Side-chain replacements in a minibinder against a Persicobacter protein

The target is a cyclic nucleotide-binding domain-containing protein from Persicobacter.

Target sequence: MKSLFKKPYDPEDIVLFDFLQNCPLLSELTYQELSEIKPLLYEREFQMDEAVYFRNDPSQVLYIIKSGEVTMSIDIEGNFEELGRLGPFSAFGKNAILPNTTRTHNAVTTSKSAEIYAISGGSLQDLFEKNPEIENKMLRSLSIYYNDYMKRLFQAYKKSKAFFELKEVYQ

Starting binder sequence: MSIRVKLVIEEGKPYAVVIDENGNPDPDGVIYEVEQDDDGRYYLQVSPRHRFYYDPERGRLVLAR

Co-folded model of the target and the binder:
């Protein structure tokens, strides 16, 4: 039998893969699958108050926080209403995995600096065509996230006694 | 898909456009119609109270306080 040699991963790659596996969106990927993600990653540094994206922008890039803090918000009646603060291991802009989506919130850096990994949605679509197993795992994780998020949203609505009726959302 | 923007004046109107790694406008990138204040600085008005100024050195839109 001819043996197939797998190249051992460099220590720097192992550190990266372990970090990425702590991101829920990527947590089911193997090191081999993460090695296919790695060439698609690029890093950018943001400083306090710099916008990463705005609500209603086309959603074209998936972001993962390496260090620092990013705050999600939506503009309501002339004010930014804070939706949450994200730190390391959190992905944001996750609907960039899906085609033809828009940003559902603003994302603004709220730490002195933030180091953020970025992956274009186009690069992800090319990867998914090449390796559908990666797509399967990432879409499964995304679906779990959306299910949990929808449940939390309905619970928050129930507590707030908001004016709008849920039947206007469901069709 | 660059996370940087640069200022582009098109037919006398200013825009902040997403650029690629070579500094060229990304044809699939976001285009923000920006305004100019009395001091000549360019900004995006995101809501009535929230203005993001264009920072040319960083290629970013930065929240004004």
């Amino acid at each position: 039998m001819k043996s197939l040699f797998k190249k051992p991963y460099d220590p720097e790659d192992i550190v990266l893969f372990d970090f990425l596996q702590n991101c829920p969106l990527l947590s089911e990927l193997t090191y081999q699958e993460l090695s296919e993600i790695k060439p698609l990653l690029y890093e950018r540094e943001f400083q306090m108050d710099e916008a990463v994206y705005f609500r209603n922008d086309p959603s074209q890039v998936l972001y993962i926080i390496k260090s620092g803090e990013v705050t999600m918000s939506i503009d309501i009646e002339g004010n930014f209403e804070e939706l949450g603060r994200l730190g390391p291991f959190s992905a944001f802009g996750k609907n960039a995995i899906l085609p033809n989506t828009t940003r559902t919130h603003n994302a603004v850096t709220t730490s002195k600096s933030a180091e953020i990994y970025a992956i274009s949605g186009g690069s992800l679509q090319d990867l998914f065509e090449k390796n559908p197993e990666i797509e399967n795992k990432m879409l499964r994780s995304l679906s779990i996230y959306y299910n949990d998020y929808m449940k939390r949203l309905f619970q928050a609505y129930k507590k707030s006694k908001a004016f709008f009726e849920l039947k206007e959302v469901y069709q | 898909m660059s996370i940087r923007v640069k200022l582009v004046i098109e037919e006398g109107k200013p825009y902040a456009v997403v650029i690629d790694e070579n500094g060229n406008p990304d044809p699939d990138g976001v285009i923000y119609e920006v305004e100019q204040d009395d001091d000549g600085r360019y900004y995006l008005q995101v809501s009535p109270r929230h203005r993001f100024y264009y920072d040319p050195e960083r290629g970013r839109l930065v929240l004004a306080r």

All structures and outcomes here are computed predictions, not experimental measurements.

Problem. The reference, meaning the best design so far, is initially the starting binder. Its loop residue Glu21 grazes target Arg44, and Asp28 makes a backbone hydrogen bond to target Gln60. How does a candidate with Glu21Arg and Asp28Tyr compare?

Solution. It ranks about level, so the reference stays. Arg21 forms a salt bridge with target Glu45, and Tyr28 lies against target Tyr42, Val61, Ala118 and Ser120. These contacts may merely compensate for those given up.

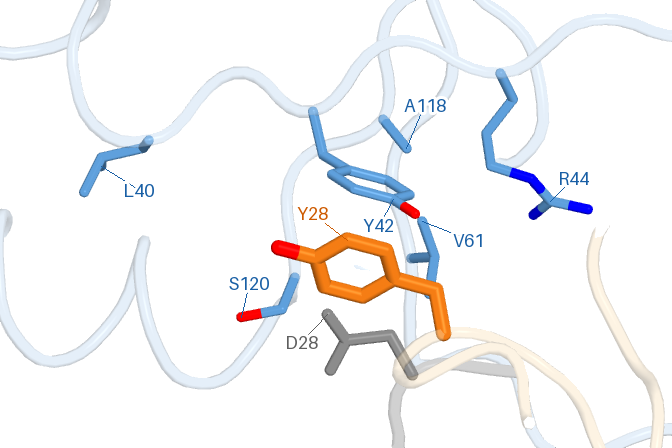
Asp28Tyr near target Tyr42, Val61, Ala118 and Ser120, with the old side chain gray, the new one orange and target residues blue. Here and below, any dashes link polar atoms that lie close in one sampled model; the description keeps to bonds found in a majority of the models.

Problem. Binder Arg49 hydrogen-bonds to target Asn79. In another binder loop, Arg58 forms salt bridges with target Glu45 and Glu50, hydrogen-bonds to the Glu45 backbone and touches Gln47. What follows from Arg49Leu with Arg58Leu?

Solution. The candidate ranks far worse and cannot be placed reliably on the target. Leucine's side chain offers neither charge nor hydrogen bonds, so it probably suits these polar sites poorly.

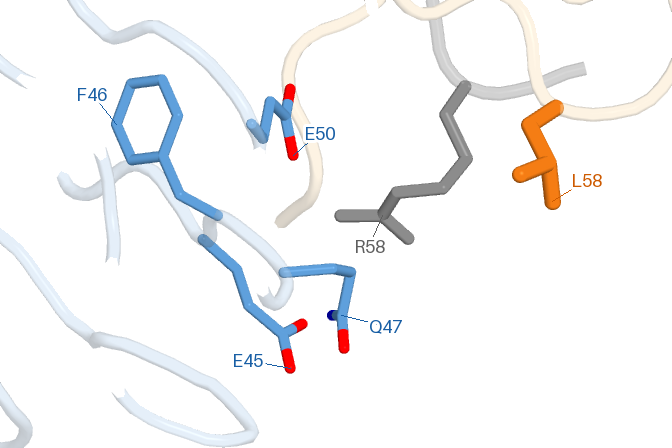
Arg58Leu beside target Glu45, Gln47 and Glu50.

Problem. Binder Arg60, on a strand, shares Arg58's hold on target Glu50 and the Glu45 backbone, and rests against target Phe46. How do Arg58Asn and Arg60Trp fare together?

Solution. They come out far behind in the prediction, with no dependable binding arrangement. The likely cause is the removal of both positive charges facing the target's glutamates.

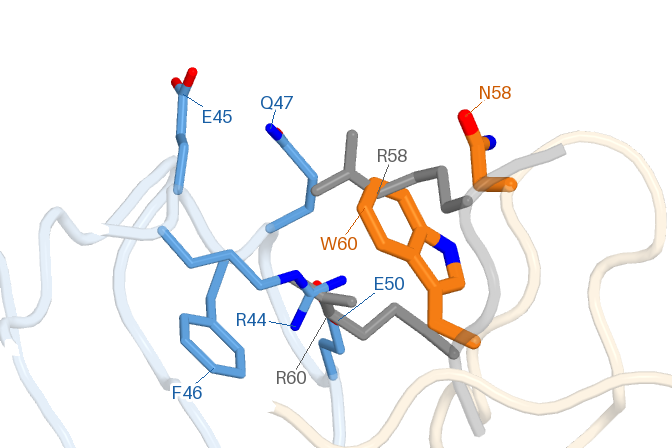
Arg60Trp and Arg58Asn with target Glu45, Phe46 and Glu50.

Problem. On the binder's strands, Tyr32 contacts target Phe54 and hydrogen-bonds to Asp57, while Ser47 only brushes target Asp75, Gly78 and Phe80. What do Tyr32Lys and Ser47Arg do?

Solution. The ranking is much worse, and the binder's placement is uncertain. Nearby target aspartates do not guarantee a benefit from positive charge. Losing the aromatic ring or crowding the serine's site could be responsible.

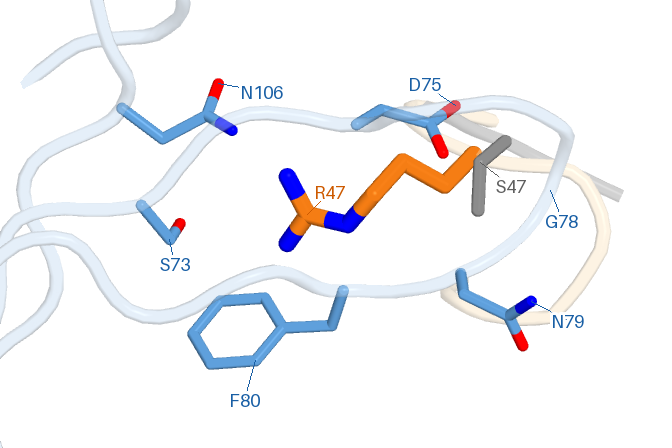
Ser47Arg among target Asp75, Gly78 and Phe80.

Problem. Binder Pro48 sits against Gly78 in a target loop, and binder Arg58 spans the glutamate pair. Where does Pro48His with Arg58Pro rank?

Solution. Worse than the reference. Neither new residue keeps a stable contact, and binder Arg60 leaves target Phe46 and the Glu45 backbone for Gln47. Lost salt bridges and a disturbed neighbor plausibly both contribute.

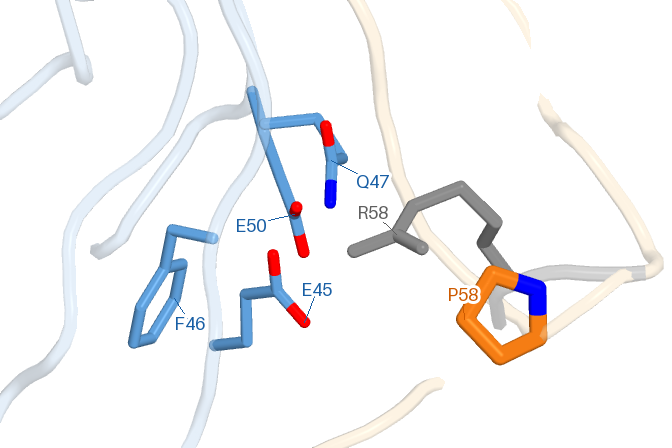
Arg58Pro near target Glu45, Gln47 and Glu50.

Problem. The binder's strand residue Leu44 touches target Phe54, while Arg60 engages target Glu45, Phe46 and Glu50. What is the effect of Leu44Asp with Arg60Leu?

Solution. This candidate falls far behind, yielding no trustworthy model of the complex. A short carboxylate is probably a poor neighbor for an aromatic ring, and leucine cannot reproduce arginine's polar bonds.

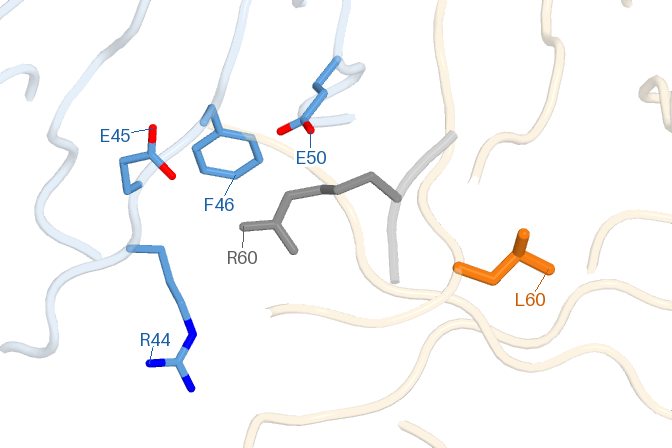
Arg60Leu overlaid on the reference pose, with target Glu45, Phe46 and Glu50.

Problem. Binder Pro56, in a loop, has no lasting target contact. Binder Leu63, on a strand, touches target Asp49 and shares a backbone hydrogen bond with it. How does Pro56Phe with Leu63Arg compare?

Solution. It ranks far worse. Arg63 keeps those contacts and adds a salt bridge to target Asp49, so the contacts do not explain the drop. Perhaps Pro56 helps shape the loop carrying Arg58.

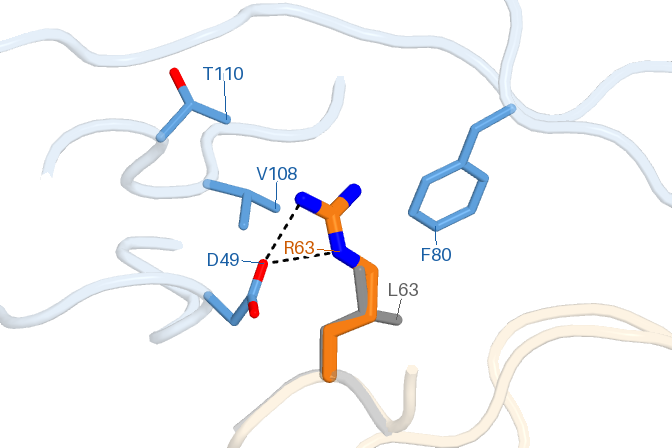
Leu63Arg with target Asp49, Phe80, Val108 and Thr110.

Problem. Near the binder's N terminus, Ile3 touches target Tyr63, while Arg58 pairs with target Glu45 and Glu50. What happens with Ile3Val and Arg58Gln?

Solution. The pair comes out behind. Val3 makes no persistent contact, and Gln58 only hydrogen-bonds to target Gln47. Among other shifts, binder Arg60 gains a salt bridge to target Glu45 but loses Phe46. Reach at position 3 and charge at 58 may both matter.

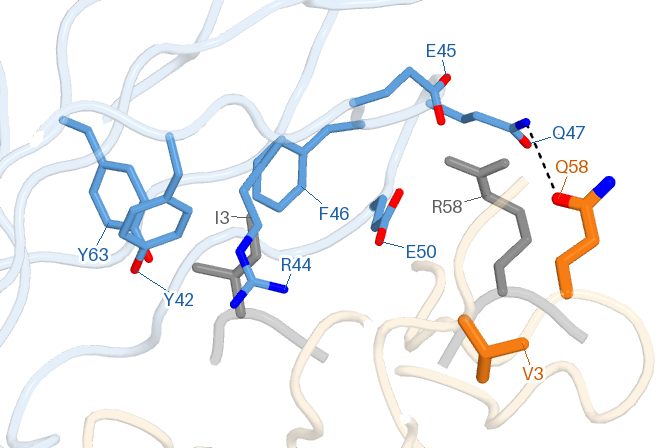
Arg58Gln and Ile3Val with target Glu45, Gln47, Glu50 and Tyr63.

Problem. Binder Met1 touches target Ser120 and makes a backbone hydrogen bond to Tyr42. How does Met1Asn fare alongside Arg58Ser, which replaces the arginine spanning the target's glutamates?

Solution. The candidate ranks worse. Asn1 only skims the target, Ser58 has no regular partner, and binder Arg60 loses target Phe46. Binder Ser2 and Ile3 gain backbone hydrogen bonds to target Tyr63 and Val52 respectively, apparently too little compensation.

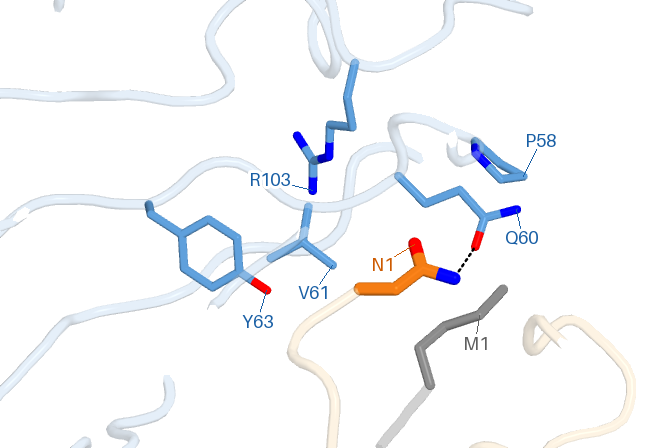
Met1Asn near target Gln60, Val61 and Tyr63, with the old binder overlaid on the new pose.

Problem. The binder's strand residue Phe52 nestles among target Ala51, Phe54, Phe80 and Val108, and Met1 meets target Tyr42 and Ser120. What comes of Met1Asn with Phe52Leu?

Solution. A far worse ranking, without a convincing docked position. Leucine may fill this hydrophobic patch less well than a flat aromatic ring, although its effect cannot be separated from that of Met1Asn.

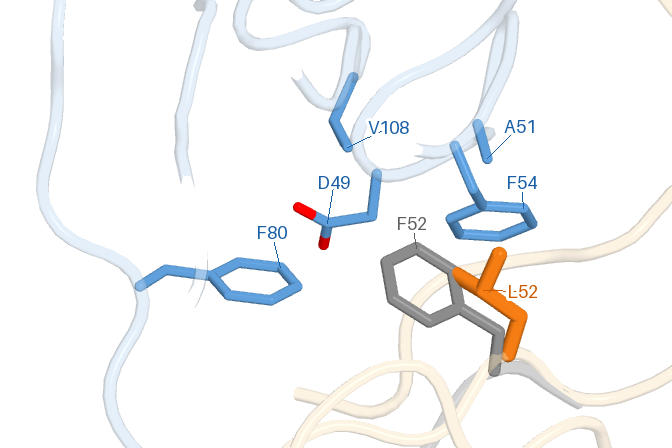
Phe52Leu overlaid on the reference pose, with target Ala51, Phe54, Phe80 and Val108.

Problem. Binder Tyr32 meets target Phe54 and Asp57, and binder Arg60 meets target Glu45, Phe46 and Glu50. How do Tyr32His and Arg60Pro rank?

Solution. They land far behind, and the binding geometry is unresolved. Proline removes a charge and a backbone NH, possibly distorting the strand, while histidine may not match tyrosine's reach.

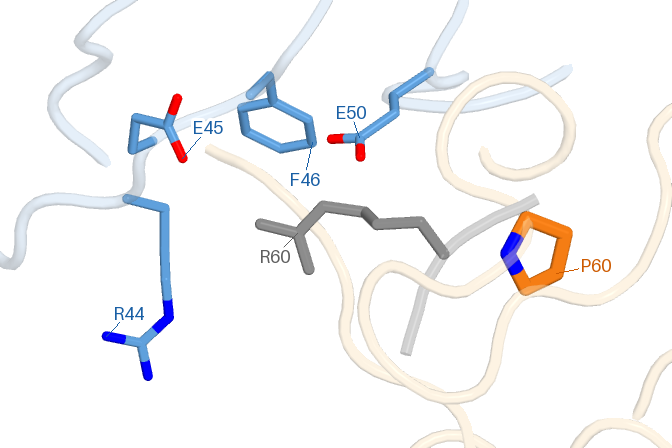
Arg60Pro overlaid on the reference pose, beside target Glu45, Phe46 and Glu50.

Problem. Binder Ser47 lightly contacts target Asp75, Gly78 and Phe80. The binder's strand residue Leu61 pairs backbones with target Ala51 and leans on Phe54. What do Ser47Thr and Leu61Phe bring?

Solution. The candidate ranks much worse. Thr47 presses more closely on the same neighbors, Phe61 keeps leucine's contacts, and binder Ile3 gains target Val61. These contacts leave the result unexplained, though the added bulk might cause strain.

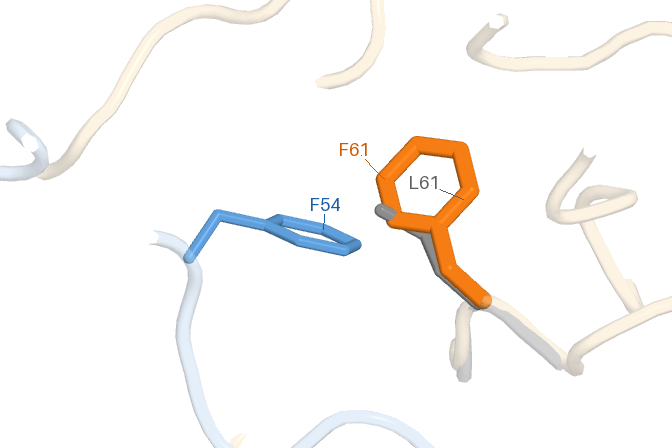
Leu61Phe beside target Phe54.

Problem. On the binder's strands, Leu44 touches target Phe54, and His50 touches target Asn79 and Phe80. How does Leu44Lys with His50Val compare?

Solution. It comes out ahead and becomes the reference. Both new residues keep the old partners, while binder Ser47 and Arg49 gain hydrogen bonds to the target backbone at Gly78, and Arg49 also at Glu77. Valine favors strands and may help seat the adjoining loop. Lysine, unlike aspartate, offers Phe54 a long hydrocarbon stem. Neither replacement can be credited alone.

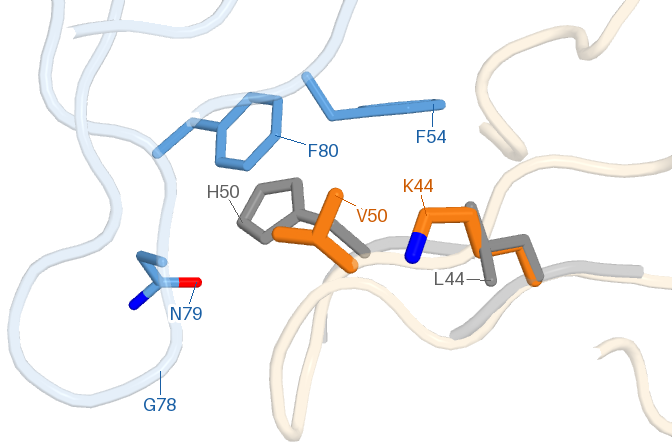
His50Val and Leu44Lys with target Phe54, Asn79 and Phe80.

Problem. In this reference, binder Ile3 contacts target Arg44, Phe46 and Tyr63, while the binder's strand residue Val18 has no consistent target contact. What follows from Ile3Met and Val18Ala?

Solution. The candidate ranks better, and both replacements are carried forward. Met3 keeps those partners and adds target Tyr42 and Val61, although binder Arg49 loses its hydrogen bond to target Asn79. A longer, flexible side chain probably suits this largely aromatic surface, where valine lost contact, but Ala18 may also contribute through the fold.

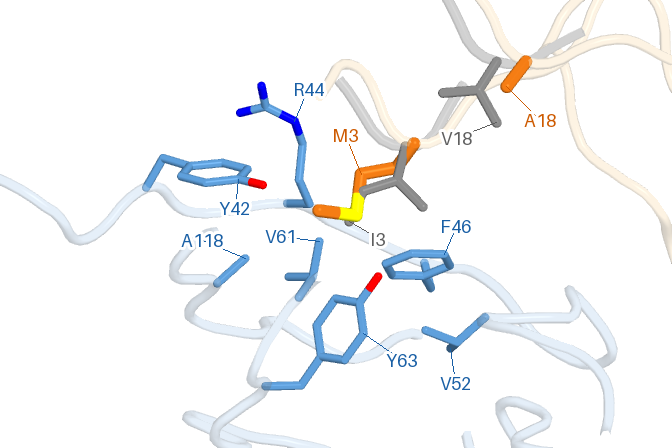
Ile3Met and Val18Ala with target Tyr42, Phe46, Val61 and Tyr63.

Problem. The binder's terminal Arg65 now forms a salt bridge with target Asp49, and Arg58 still holds target Glu45 and Glu50. Where do Arg58Trp and Arg65Asp leave the design?

Solution. Far behind the reference. Neither new residue settles against the target, binder Arg60 loses target Phe46 and the Glu45 backbone, and binder Met3 loses target Tyr63. Removing positive charges and adding a negative one probably mismatches this acidic region.

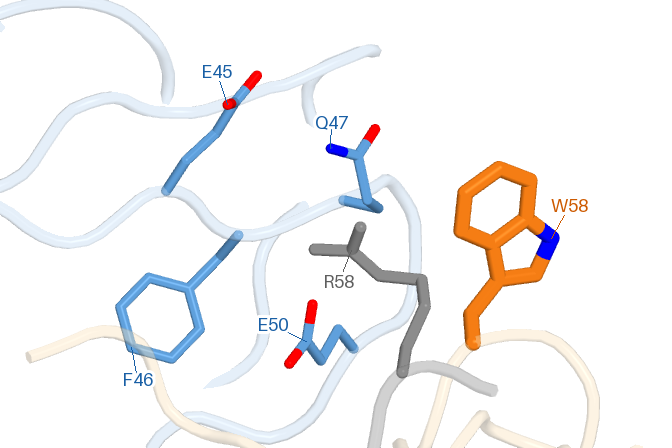
Arg58Trp near target Glu45, Gln47 and Glu50.

Problem. Binder Ser47 now hydrogen-bonds to the backbone of target Gly78, and binder Arg65 pairs with target Asp49. What is the effect of Ser47Gly with Arg65Phe?

Solution. This candidate ranks far worse, and no reliable complex emerges. Glycine lacks the hydroxyl and may loosen the strand, while phenylalanine cannot form the salt bridge. Either could account for the decline.

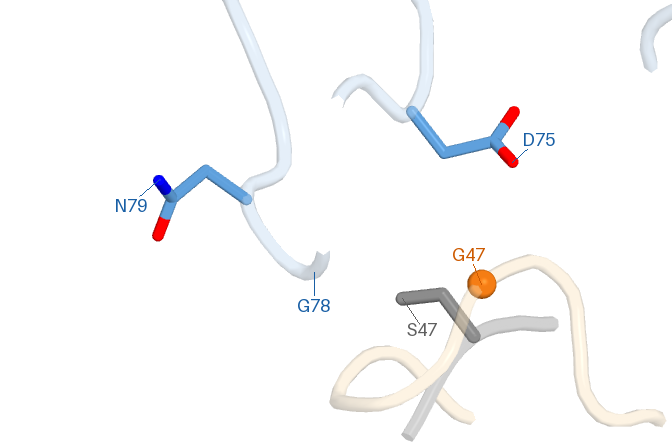
Ser47Gly beside target Asp75, Gly78 and Asn79.

Problem. Val5 and Asp55 lie on binder strands, neither in sustained contact with the target. How does Val5Leu with Asp55Asn fare?

Solution. It comes out ahead in the prediction and becomes the reference. The new residues also lack stable target contacts, and the only gain is binder Arg49 resting against target Asn79, which explains little. Better internal packing or less negative charge near an acidic surface might help.

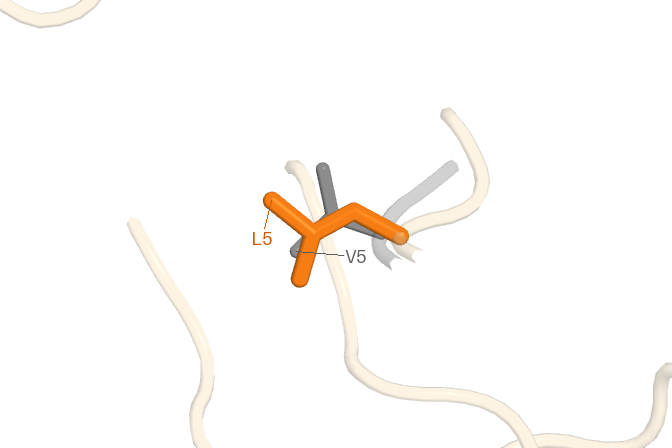
Val5Leu, with no target residue close enough to be drawn.

This last candidate is the best overall and ranks far better than the start, with a confidently predicted interface. It carries Ile3Met, Val5Leu, Val18Ala, Leu44Lys, His50Val and Asp55Asn.

Final binder sequence: MSMRLKLVIEEGKPYAVAIDENGNPDPDGVIYEVEQDDDGRYYKQVSPRVRFYYNPERGRLVLAR

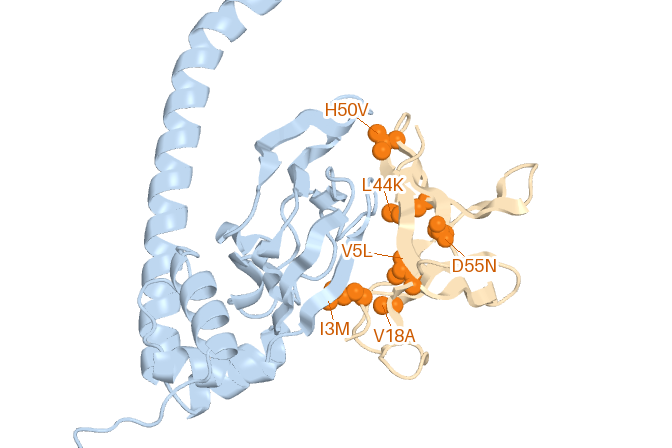
The final complex, with the target pale blue, the binder pale orange and side chains that differ from the start as orange spheres.

The predictions favor long, positive side chains facing the target's acidic residues: binder Arg58 and Arg60 at Glu45 and Glu50, and binder Arg65 at Asp49. Between these arginines, binder Leu61 and Leu63 pair backbones with target Ala51 and Asp49.

They also favor covering target Phe54 and Phe80 with a cluster made of binder Tyr32, Phe52, Val46, Val50, Leu61 and Lys44. A small hydroxyl-bearing residue at binder position 47 appears to suit the target's Gly78 loop, alongside binder Arg49. Flexible, nonpolar methionines at binder positions 1 and 3 fit the surface around target Tyr42, Phe46 and Tyr63.

Because replacements come in pairs, these preferences remain inferences. Within that limit, the predictions argue against removing the arginines that face the acidic patch, replacing binder Tyr32 or Phe52, enlarging or removing the Ser47 side chain, and assuming that an extra contact makes a better design.